The starting design is a 120-residue nanobody that sits across the β-sheet and an adjoining helix of its target, the ribosome-associated translation inhibitor RaiA from Vibrio. All structures and binding changes described here are computed by a model, not measured.

Target sequence: MKVNMTGKNIELTSAIRAHIESKFKKLEKWQVDIISCQATISEEPNKQKKIEAVISVPKGQLIASASQEDLYAAINEVEQKLERQLNKLRHKPSARRAEKPELEPVE

Starting nanobody sequence: EVQLVESGGGLVQPGGSLRLSCAASGFSSSSPVIAWFRQAPGKEREFVAESYRHFEPRYGASVVGRFTMSRDDSKNTVYLQMNSLRAEDTAVYYCAARSVDDDDGRYAYWGQGTLVTVSS

Predicted structure:
Amino acid sequence: MKVNMTGKNIELTSAIRAHIESKFKKLEKWQVDIISCQATISEEPNKQKKIEAVISVPKGQLIASASQEDLYAAINEVEQKLERQLNKLRHKPSARRAEKPELEPVE
Amino acid sequence: EVQLVESGGGLVQPGGSLRLSCAASGFSSSSPVIAWFRQAPGKEREFVAESYRHFEPRYGASVVGRFTMSRDDSKNTVYLQMNSLRAEDTAVYYCAARSVDDDDGRYAYWGQGTLVTVSS
């Protein structure tokens, strides 16, 4: 997946770019038509690394942000937040046809 | 305490322009998603636009190409520039906000609204 990346007060090395693209590639498994994916990576004053991502889909925008001392940890957190939003957006009857999961929520 | 205060509403002629402001305060997170909704008399509330930080805003189909969101970081204020106004744009305009961590995308905070009247 192509991710349009911008760095603010941080150098986006090829290793960082490759890691973001590899992690965000996992979002493709949800089979939602992703129109665009934008990410901004920045260094905050307290040595925190921040990543903000906006995923445009036909039904709207999915937005996630995370800030951690370890940039790769922040990237993983943002990717997981976007997966949760995609999962909610894509209602699929593969395992549960049109049923409400009222009894046993799964983490 | 989270507060959203709209301003800039008024009476404008068809084809005219108007700029609404939403002053946001009281958010503990780095930045909320801020949106505009509108409600005409007797109609359901309609999505107008949403914006997050420097990312490209999203617009409702009825206003795309005519309305533009922007922000002023120094004032914690979001603007809605409304151009080529039509009678159908007459409504109470609401500013709303949500957290980026909110998985369902629902707006939890709402302003009191500002009236825009486009007279023919």
């Amino acid at each position: 997946m192509k991710v349009n990346m911008t760095g603010k007060n941080i150098e986006l090395t090829s290793a960082i770019r490759a890691h973001i693209e590899s992690k965000f590639k996992k979002l493709e498994k949800w089979q939602v038509d992703i129109i665009s994916c934008q990410a901004t990576i920045s260094e905050e004053p307290n040595k925190q690394k921040k990543i903000e991502a906006v995923i445009s889909v036909p039904k709207g925008q999915l937005i996630a942000s995370a800030s951690q001392e370890d940039l790769y940890a922040a990237i993983n957190e943002v990717e997981q937040k976007l997966e949760r939003q995609l999962n909610k957006l894509r209602h699929k009857p593969s395992a549960r046809r049109a049923e409400k999961p009222e009894l046993e929520p799964v983490e | 305490e989270v507060q959203l205060v709209e301003s800039g509403g008024g009476l404008v002629q068809p084809g005219g322009s108007l700029r609404l402001s939403c002053a946001a305060s009281g958010f503990s997170s780095s930045s909320p998603v801020i949106a505009w909704f509108r409600q005409a008399p007797g109609k359901e509330r309609e999505f107008v636009a949403e914006s997050y930080r420097h990312f490209e805003p999203r617009y409702g189909a009825s206003v795309v190409g005519r309305f533009t969101m922007s922000r002023d970081d120094s004032k914690n204020t979001v603007y809605l520039q409304m151009n080529s106004l039509r009678a159908e744009d007459t409504a109470v305009y609401y500013c709303a906000a949500r957290s980026v961590d909110d998985d369902d995308g629902r707006y939890a905070y709402w302003g009191q609204g500002t009236l825009v009247t486009v007279s023919s």

Residues are numbered sequentially along each chain, not by an antibody scheme. The binder's CDR2 loop covers the sheet: Tyr52 and Arg53 engage target Glu52, His54 hydrogen-bonds to target Thr40, Phe55 lies against target Gln38, Glu52 and Val54, and Arg58 rests on target Gly60 and Gln61. Binder Val33 in CDR1, Tyr52 in CDR2 and Val100 in CDR3 gather around target Ile63. On the helix, CDR3 residues Asp101 and Asp103 form salt bridges with target Lys81 and Arg84, respectively. This design is the initial running best, and each candidate is made from the running best of the moment.

The first candidate mutates binder Tyr52 to Gln and Phe55 to Pro. According to the prediction, it binds far worse than the running best. It cannot be placed reliably on the target, so its contacts are unknown. Two aromatic rings that covered target Glu52, Val54 and Ile63 are gone, and proline may also distort the loop, but the effects of the two mutations cannot be separated.

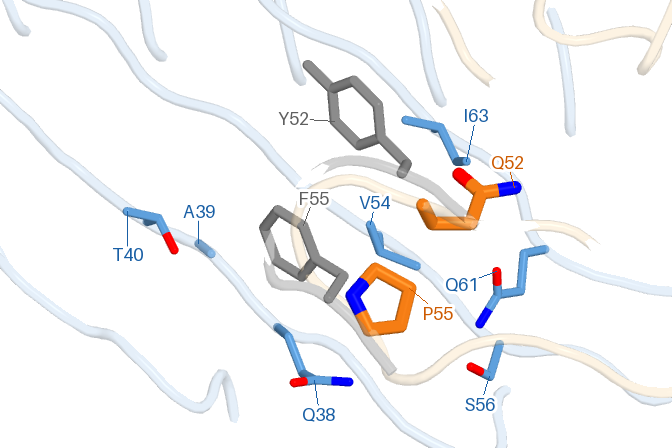
Tyr52 to Gln and Phe55 to Pro, laid onto the earlier pose near target Gln38, Val54 and Ile63, with old side chains gray, new ones orange and target residues blue. In every panel, a dashed line is a polar contact in that particular model; the text goes by what most predictions agree on, which may be fewer bonds.

The next candidate changes binder Glu56 to Gln, and the predicted effect on binding is about null. The glutamate only grazes target Gln61, while the glutamine variant makes a backbone hydrogen bond to it. That bond and the loss of a negative charge bring no evident net benefit, and the starting design stays.

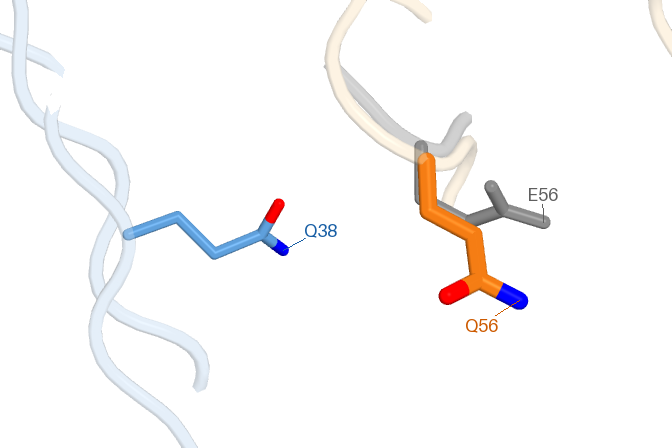
Binder Glu56 to Gln, with target Gln38.

With binder Ser99 and Arg106 both mutated to Glu, one would expect about the same affinity as the running best. Neither original CDR3 residue has a persistent contact with the target, and Glu99 also finds none. Glu106 forms a salt bridge with target Lys92 in a shifted pose, but exposed charge pairs often add little because water competes for them. Neither mutation is kept.

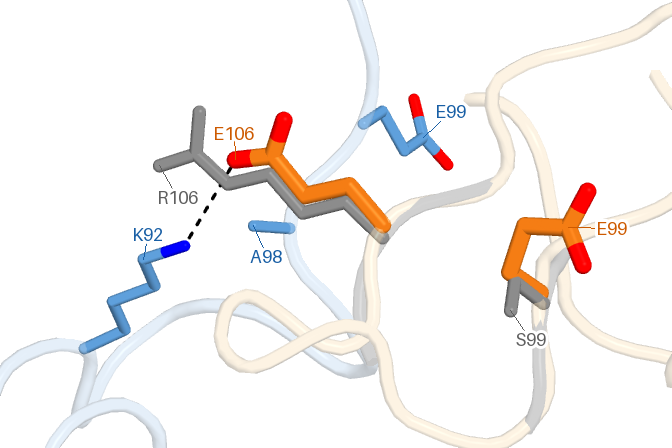
Ser99 to Glu and Arg106 to Glu, with the old binder laid onto the new pose near target Lys92, Ala98 and Glu99.

The binder Arg98 to Leu variant, modelled with the target, appears to be a much weaker binder and is set aside. Arg98 only brushes target Gln61 and Ile63, and the variant has no dependable pose. Such light contacts do not explain the loss; the arginine may help to shape CDR3 from its base.

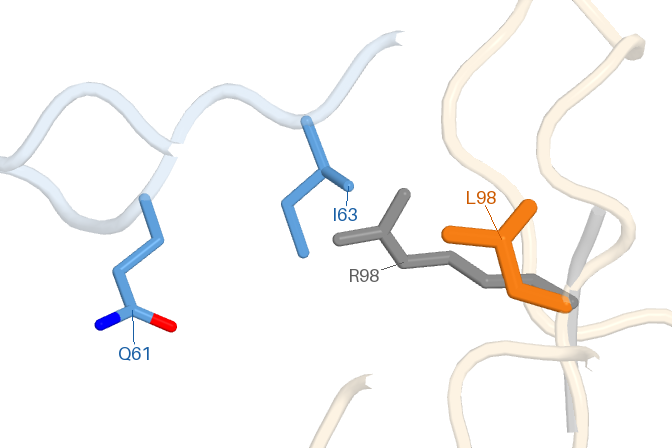
Arg98 to Leu, laid onto the earlier pose beside target Gln61 and Ile63.

Predicted affinity after mutating binder Tyr52 to Leu stands far below that of the running best. Tyrosine both hydrogen-bonds to target Glu52 and lies against target Ile63. Leucine remains hydrophobic but has neither the ring nor the hydroxyl, which may be why no convincing complex emerges. Tyr52 stays.

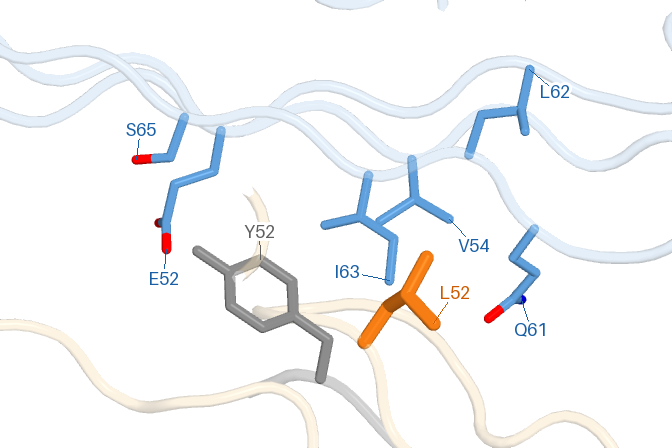
Tyr52 to Leu, laid onto the earlier pose near target Glu52, Val54 and Ile63.

For binder Arg53 to Phe, computed affinity worsens. Arg53 forms a salt bridge with target Glu52, although it also lies near the like charge of target Lys50. Phenylalanine removes both the attraction and the repulsion, and the variant's placement is uncertain. The salt bridge seems to be worth more than the repulsion costs, and Arg53 is retained.

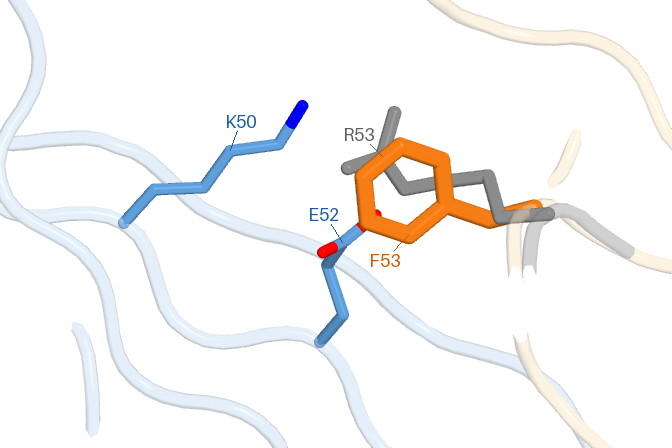
Arg53 to Phe, laid onto the earlier pose beside target Lys50 and Glu52.

Mutating binder Tyr52 to Arg gives a candidate predicted to bind far worse than the running best, and it is dropped. Arginine could in principle pair with target Glu52, but no reliable pose is found. Together with the leucine and glutamine variants, this suggests that the site favors an aromatic ring against target Ile63 combined with a hydrogen bond to Glu52.

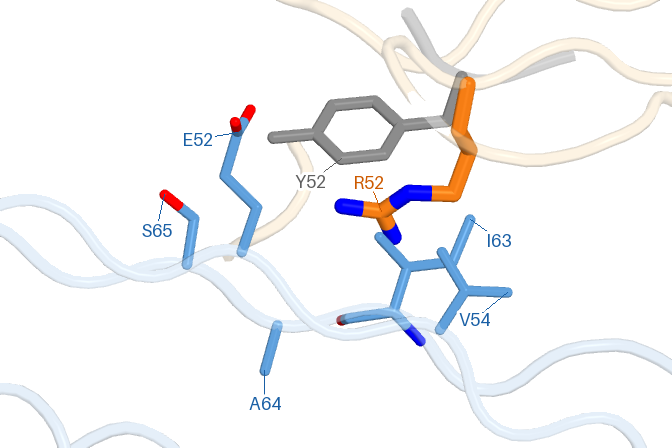
Tyr52 to Arg, laid onto the earlier pose near target Glu52, Val54 and Ile63.

Changing binder Val100 to Thr has a favorable predicted effect on binding. Valine leans on target Ile63, whereas threonine lies against target Ala64 and Ser65 and hydrogen-bonds to the serine. The two side chains have nearly the same branched shape, so the gain plausibly comes from placing a hydroxyl beside a polar part of the strand. This candidate becomes the running best.

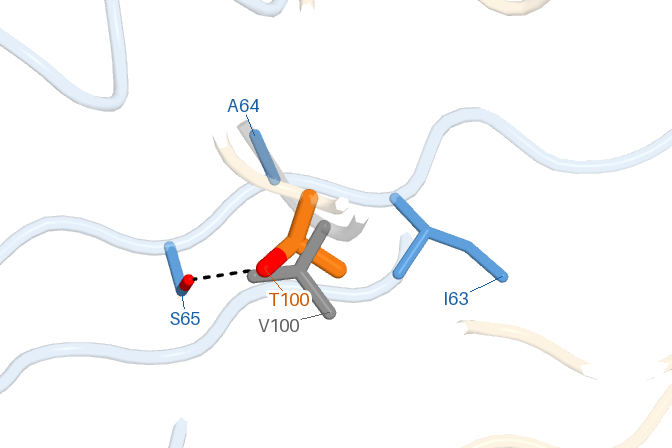
Val100 to Thr, with the old binder laid onto the new pose beside target Ile63, Ala64 and Ser65.

One would expect the candidate with binder Phe55 to Leu and Gly105 to Ser to bind much more weakly than the running best. Its pose is unresolved. Leucine offers less flat surface than the ring that covered target Gln38, Glu52 and Val54, and serine could restrict the backbone where glycine skimmed target Gln85. Either could be responsible, and neither is kept.

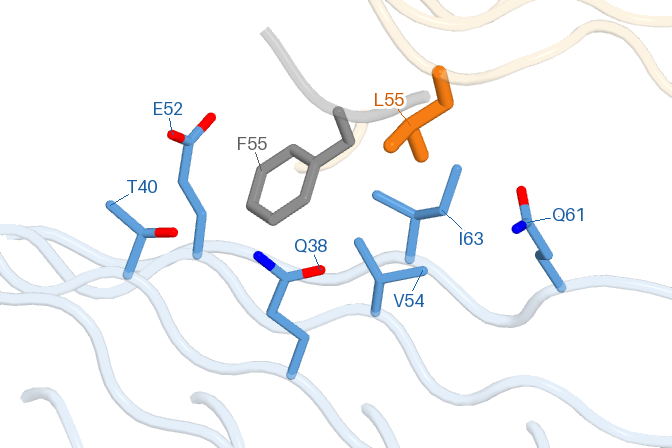
Binder Phe55 to Leu, with target Gln38, Thr40, Glu52 and Val54.

Modelled in complex with the target, the binder Thr100 to Phe variant seems a weaker binder. The ring contacts target Ile63 in place of Ala64 and Ser65, and the hydrogen bond disappears. The nanobody shifts, gaining CDR2 contacts with target Gln38, Ala39 and Gln61, but binder Val33 leaves target Ile63, and binder Tyr52 and Arg53 no longer pack against target Glu52. The ring is probably too bulky for the existing arrangement, and Thr100 stays.

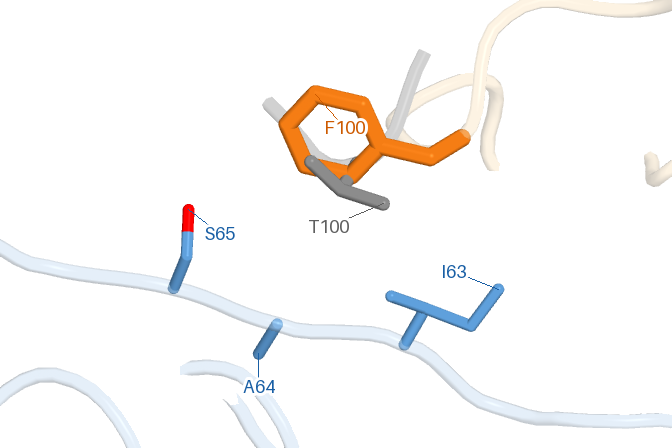
Binder Thr100 to Phe, with target Ile63, Ala64 and Ser65.

After binder Arg98 to Val and Asp103 to Tyr, predicted affinity stands roughly level with that of the running best. Val98 makes no lasting contact. Tyr103 gives up the salt bridge to target Arg84, lies against target Leu62, Ile63 and Arg97, and forms a hydrogen bond to Arg97 and a backbone one to target Gln85. The pose moves, and binder Thr100 leaves target Ala64. Gains and losses may cancel, and Arg98 is evidently replaceable in this setting. The running best is unchanged.

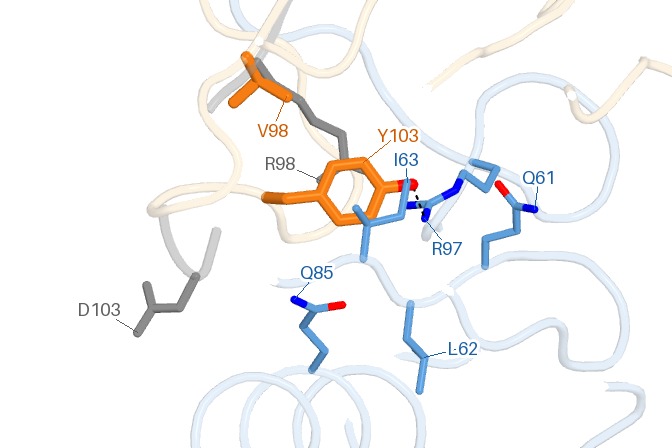
Arg98 to Val and Asp103 to Tyr, with the old binder laid onto the new pose near target Leu62, Ile63, Gln85 and Arg97.

For binder Glu56 to Gln together with Gly105 to Arg, computed affinity improves. Where glycine hardly reached target Gln85, Arg105 lies against both that residue and target Leu62 in a shifted pose. Gln56 adds only a light touch on target Gln61. Since Gln56 alone was neutral earlier, the long arginine spanning strand and helix is the likelier contributor, although it is not tested alone. Both mutations enter the running best.

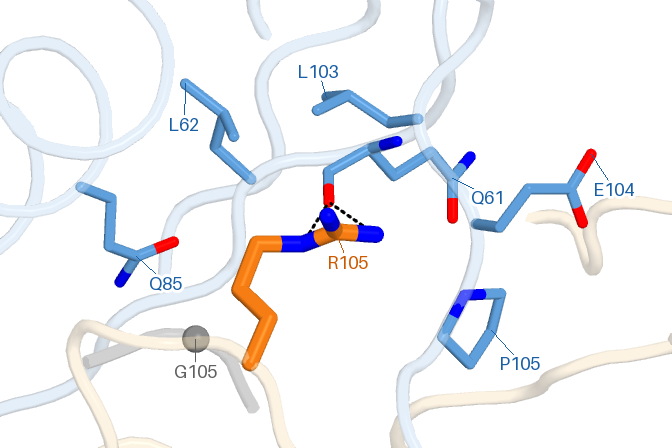
Binder Gly105 to Arg, with target Gln61, Leu62 and Gln85.

According to the prediction, mutating binder Tyr107 to Ile makes binding far worse than in the running best. The pose shifts, but neither residue contacts the target consistently, so the contacts do not explain the result. The tyrosine may support the conformation of CDR3, and it is retained.

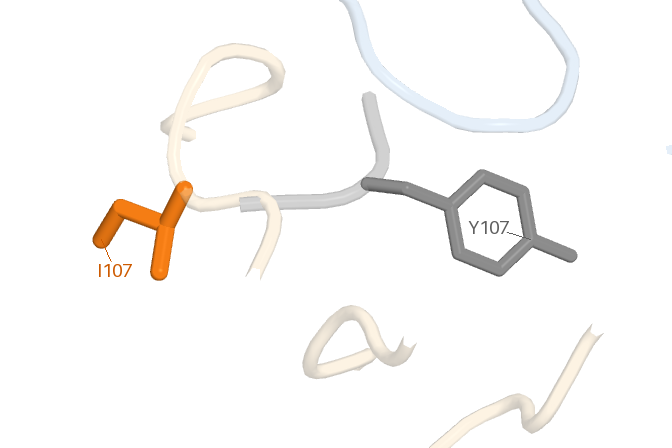
Tyr107 to Ile, with the old binder laid onto the new pose and no target residue near enough to draw.

The predicted effect of binder Asp104 to Trp is strongly unfavorable. Aspartate forms a salt bridge with target Lys88, while tryptophan settles against target Lys59, Gly60, Leu62 and Leu89. As the nanobody moves, its Asp101 gains contacts with target Ile63, Ser65 and Lys81, but its Asp103 loses the salt bridge to target Arg84. The new contacts apparently cannot replace the charge pairing along the helix, and Asp104 stays.

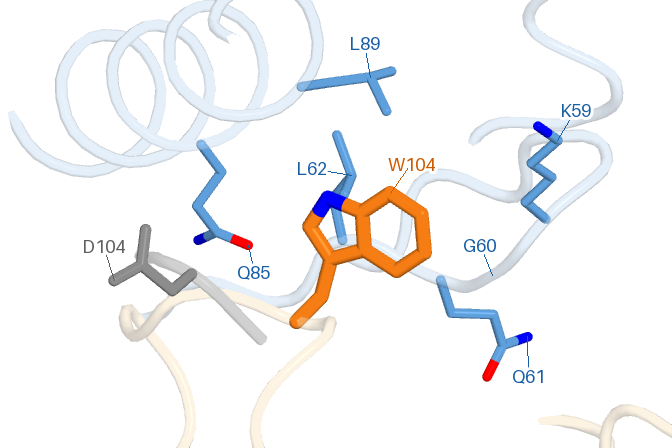
Asp104 to Trp, with the old binder laid onto the new pose near target Lys59, Gly60, Leu62 and Leu89.

With binder Arg58 mutated to Gly, one would expect tighter binding than with the running best. Arginine rested on target Gly60 and Gln61, and glycine only grazes target Ser56 and Gln61. In the adjusted pose, however, binder framework residue Phe47 meets target Lys59 and Gly60, and binder Phe55 extends its contact to target Thr40. Removing the long side chain seems to let these rings settle closer. Gly58 joins the running best.

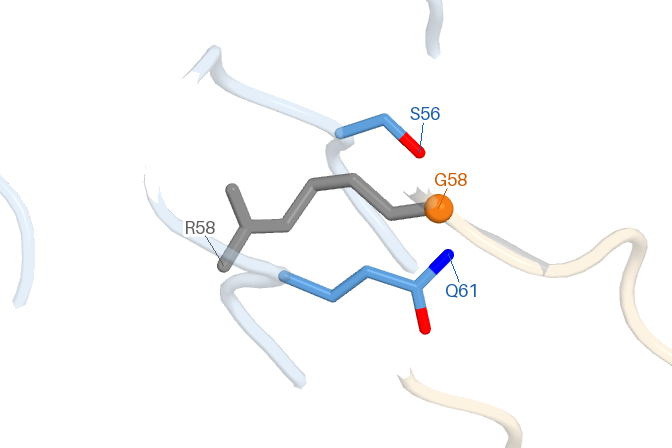
Arg58 to Gly, with the old binder laid onto the new pose beside target Ser56 and Gln61.

The candidate combining binder Thr100 to Val and Tyr107 to Lys is modelled as a much weaker binder and is not kept. Thr100 by now lies against target Ile63; valine preserves that contact and adds target Ala64, while Lys107 just reaches target Val106. The pose shifts, bringing binder Asp103 onto target Gln85 and taking binder Arg105 off target Leu62. The earlier isoleucine variant casts suspicion on the loss of Tyr107, but reversing the threonine mutation may also contribute.

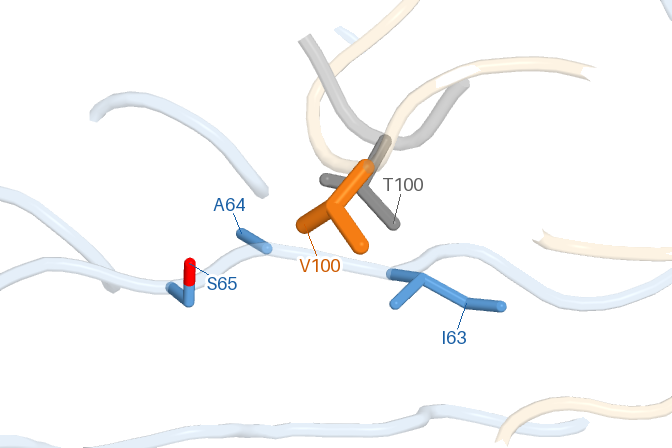
Binder Thr100 to Val, with target Ile63, Ala64 and Ser65.

Predicted affinity after binder Glu50 to Gly and Asp103 to Asn falls far below that of the running best. Gly50 loses the glutamate's hydrogen bond to the backbone of target Gln61, and neutral Asn103 loses the salt bridge to target Arg84. With the accompanying shift, binder Gln56 also loses its backbone hydrogen bond to target Gln61, and binder Asp104 its salt bridge to target Lys88. Both sheet and helix contacts suffer, so neither mutation can be singled out, and both are dropped.

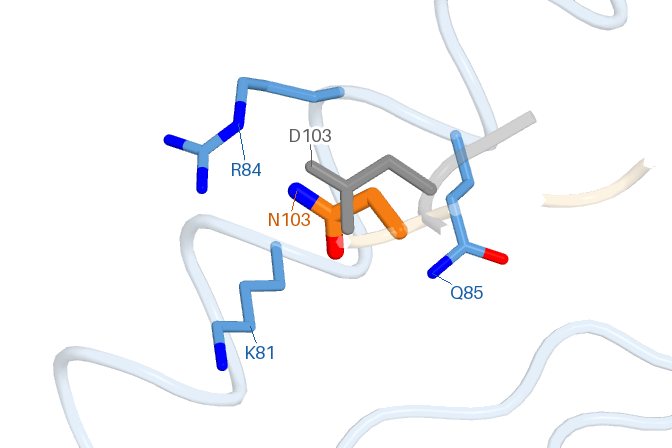
Asp103 to Asn, with the old binder laid onto the new pose near target Lys81, Arg84 and Gln85.

For binder Phe55 to Met with Arg105 to Pro, computed affinity worsens greatly, and the running best stands. No trustworthy pose is obtained. Flexible methionine replaces a ring spanning target Gln38, Ala39, Thr40, Glu52 and Val54. Proline constrains the loop where arginine lay against target Leu62 and hydrogen-bonded to the backbone of target Gln61. Either change could account for the loss.

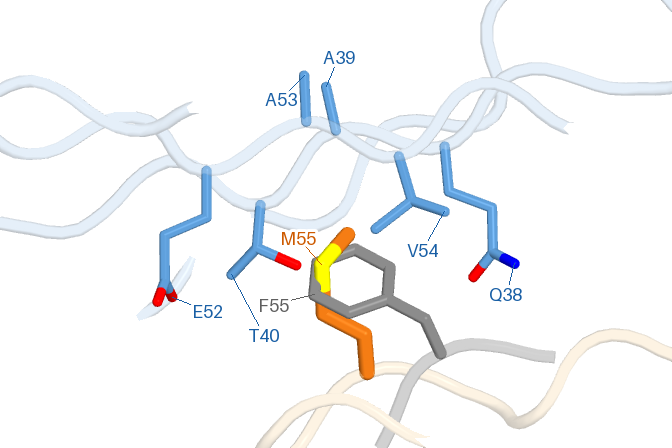
Binder Phe55 to Met, with target Gln38, Ala39, Thr40, Glu52 and Val54.

The best design overall carries Glu56 to Gln, Arg58 to Gly, Val100 to Thr and Gly105 to Arg. It is predicted to bind far better than the starting design, and its interface is modelled with confidence.

Final nanobody sequence: EVQLVESGGGLVQPGGSLRLSCAASGFSSSSPVIAWFRQAPGKEREFVAESYRHFQPGYGASVVGRFTMSRDDSKNTVYLQMNSLRAEDTAVYYCAARSTDDDDRRYAYWGQGTLVTVSS

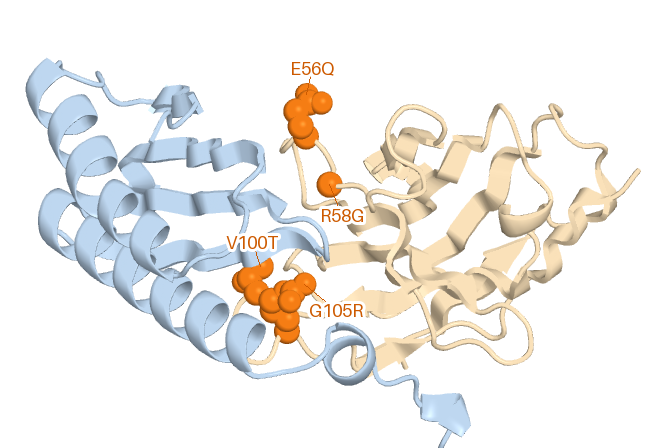
The final complex, with the target pale blue, the binder pale orange and the side chains that differ from the start as orange spheres.

Against RaiA, the predictions favor a binder that covers the sheet with aromatic rings and meets the basic helix with acidic side chains. On the sheet, they favor binder Tyr52 between target Glu52 and Ile63, a positive Arg53 paired with that glutamate, and probably the broad ring of Phe55, although it is only ever replaced alongside another mutation. Binder Glu50, Gln56, Arg98 and Arg105 form hydrogen bonds around target Gln61, mostly to its backbone, and Arg105 also covers target Leu62. On the helix, binder Asp103 and Asp104 pair with target Arg84 and Lys88. Small residues are favored at two binder positions: glycine at 58, which appears to let Phe47 reach the target, and threonine at 100, even though its hydrogen bond to target Ser65 does not persist in the final pose.

The predictions argue against replacing binder Tyr52, putting large aromatic residues at binder positions 53, 100 or 104, and giving up salt bridges without compensation. They also call for care with binder Tyr107 and Arg98, where a substitution can be very costly despite little or no direct contact with the target.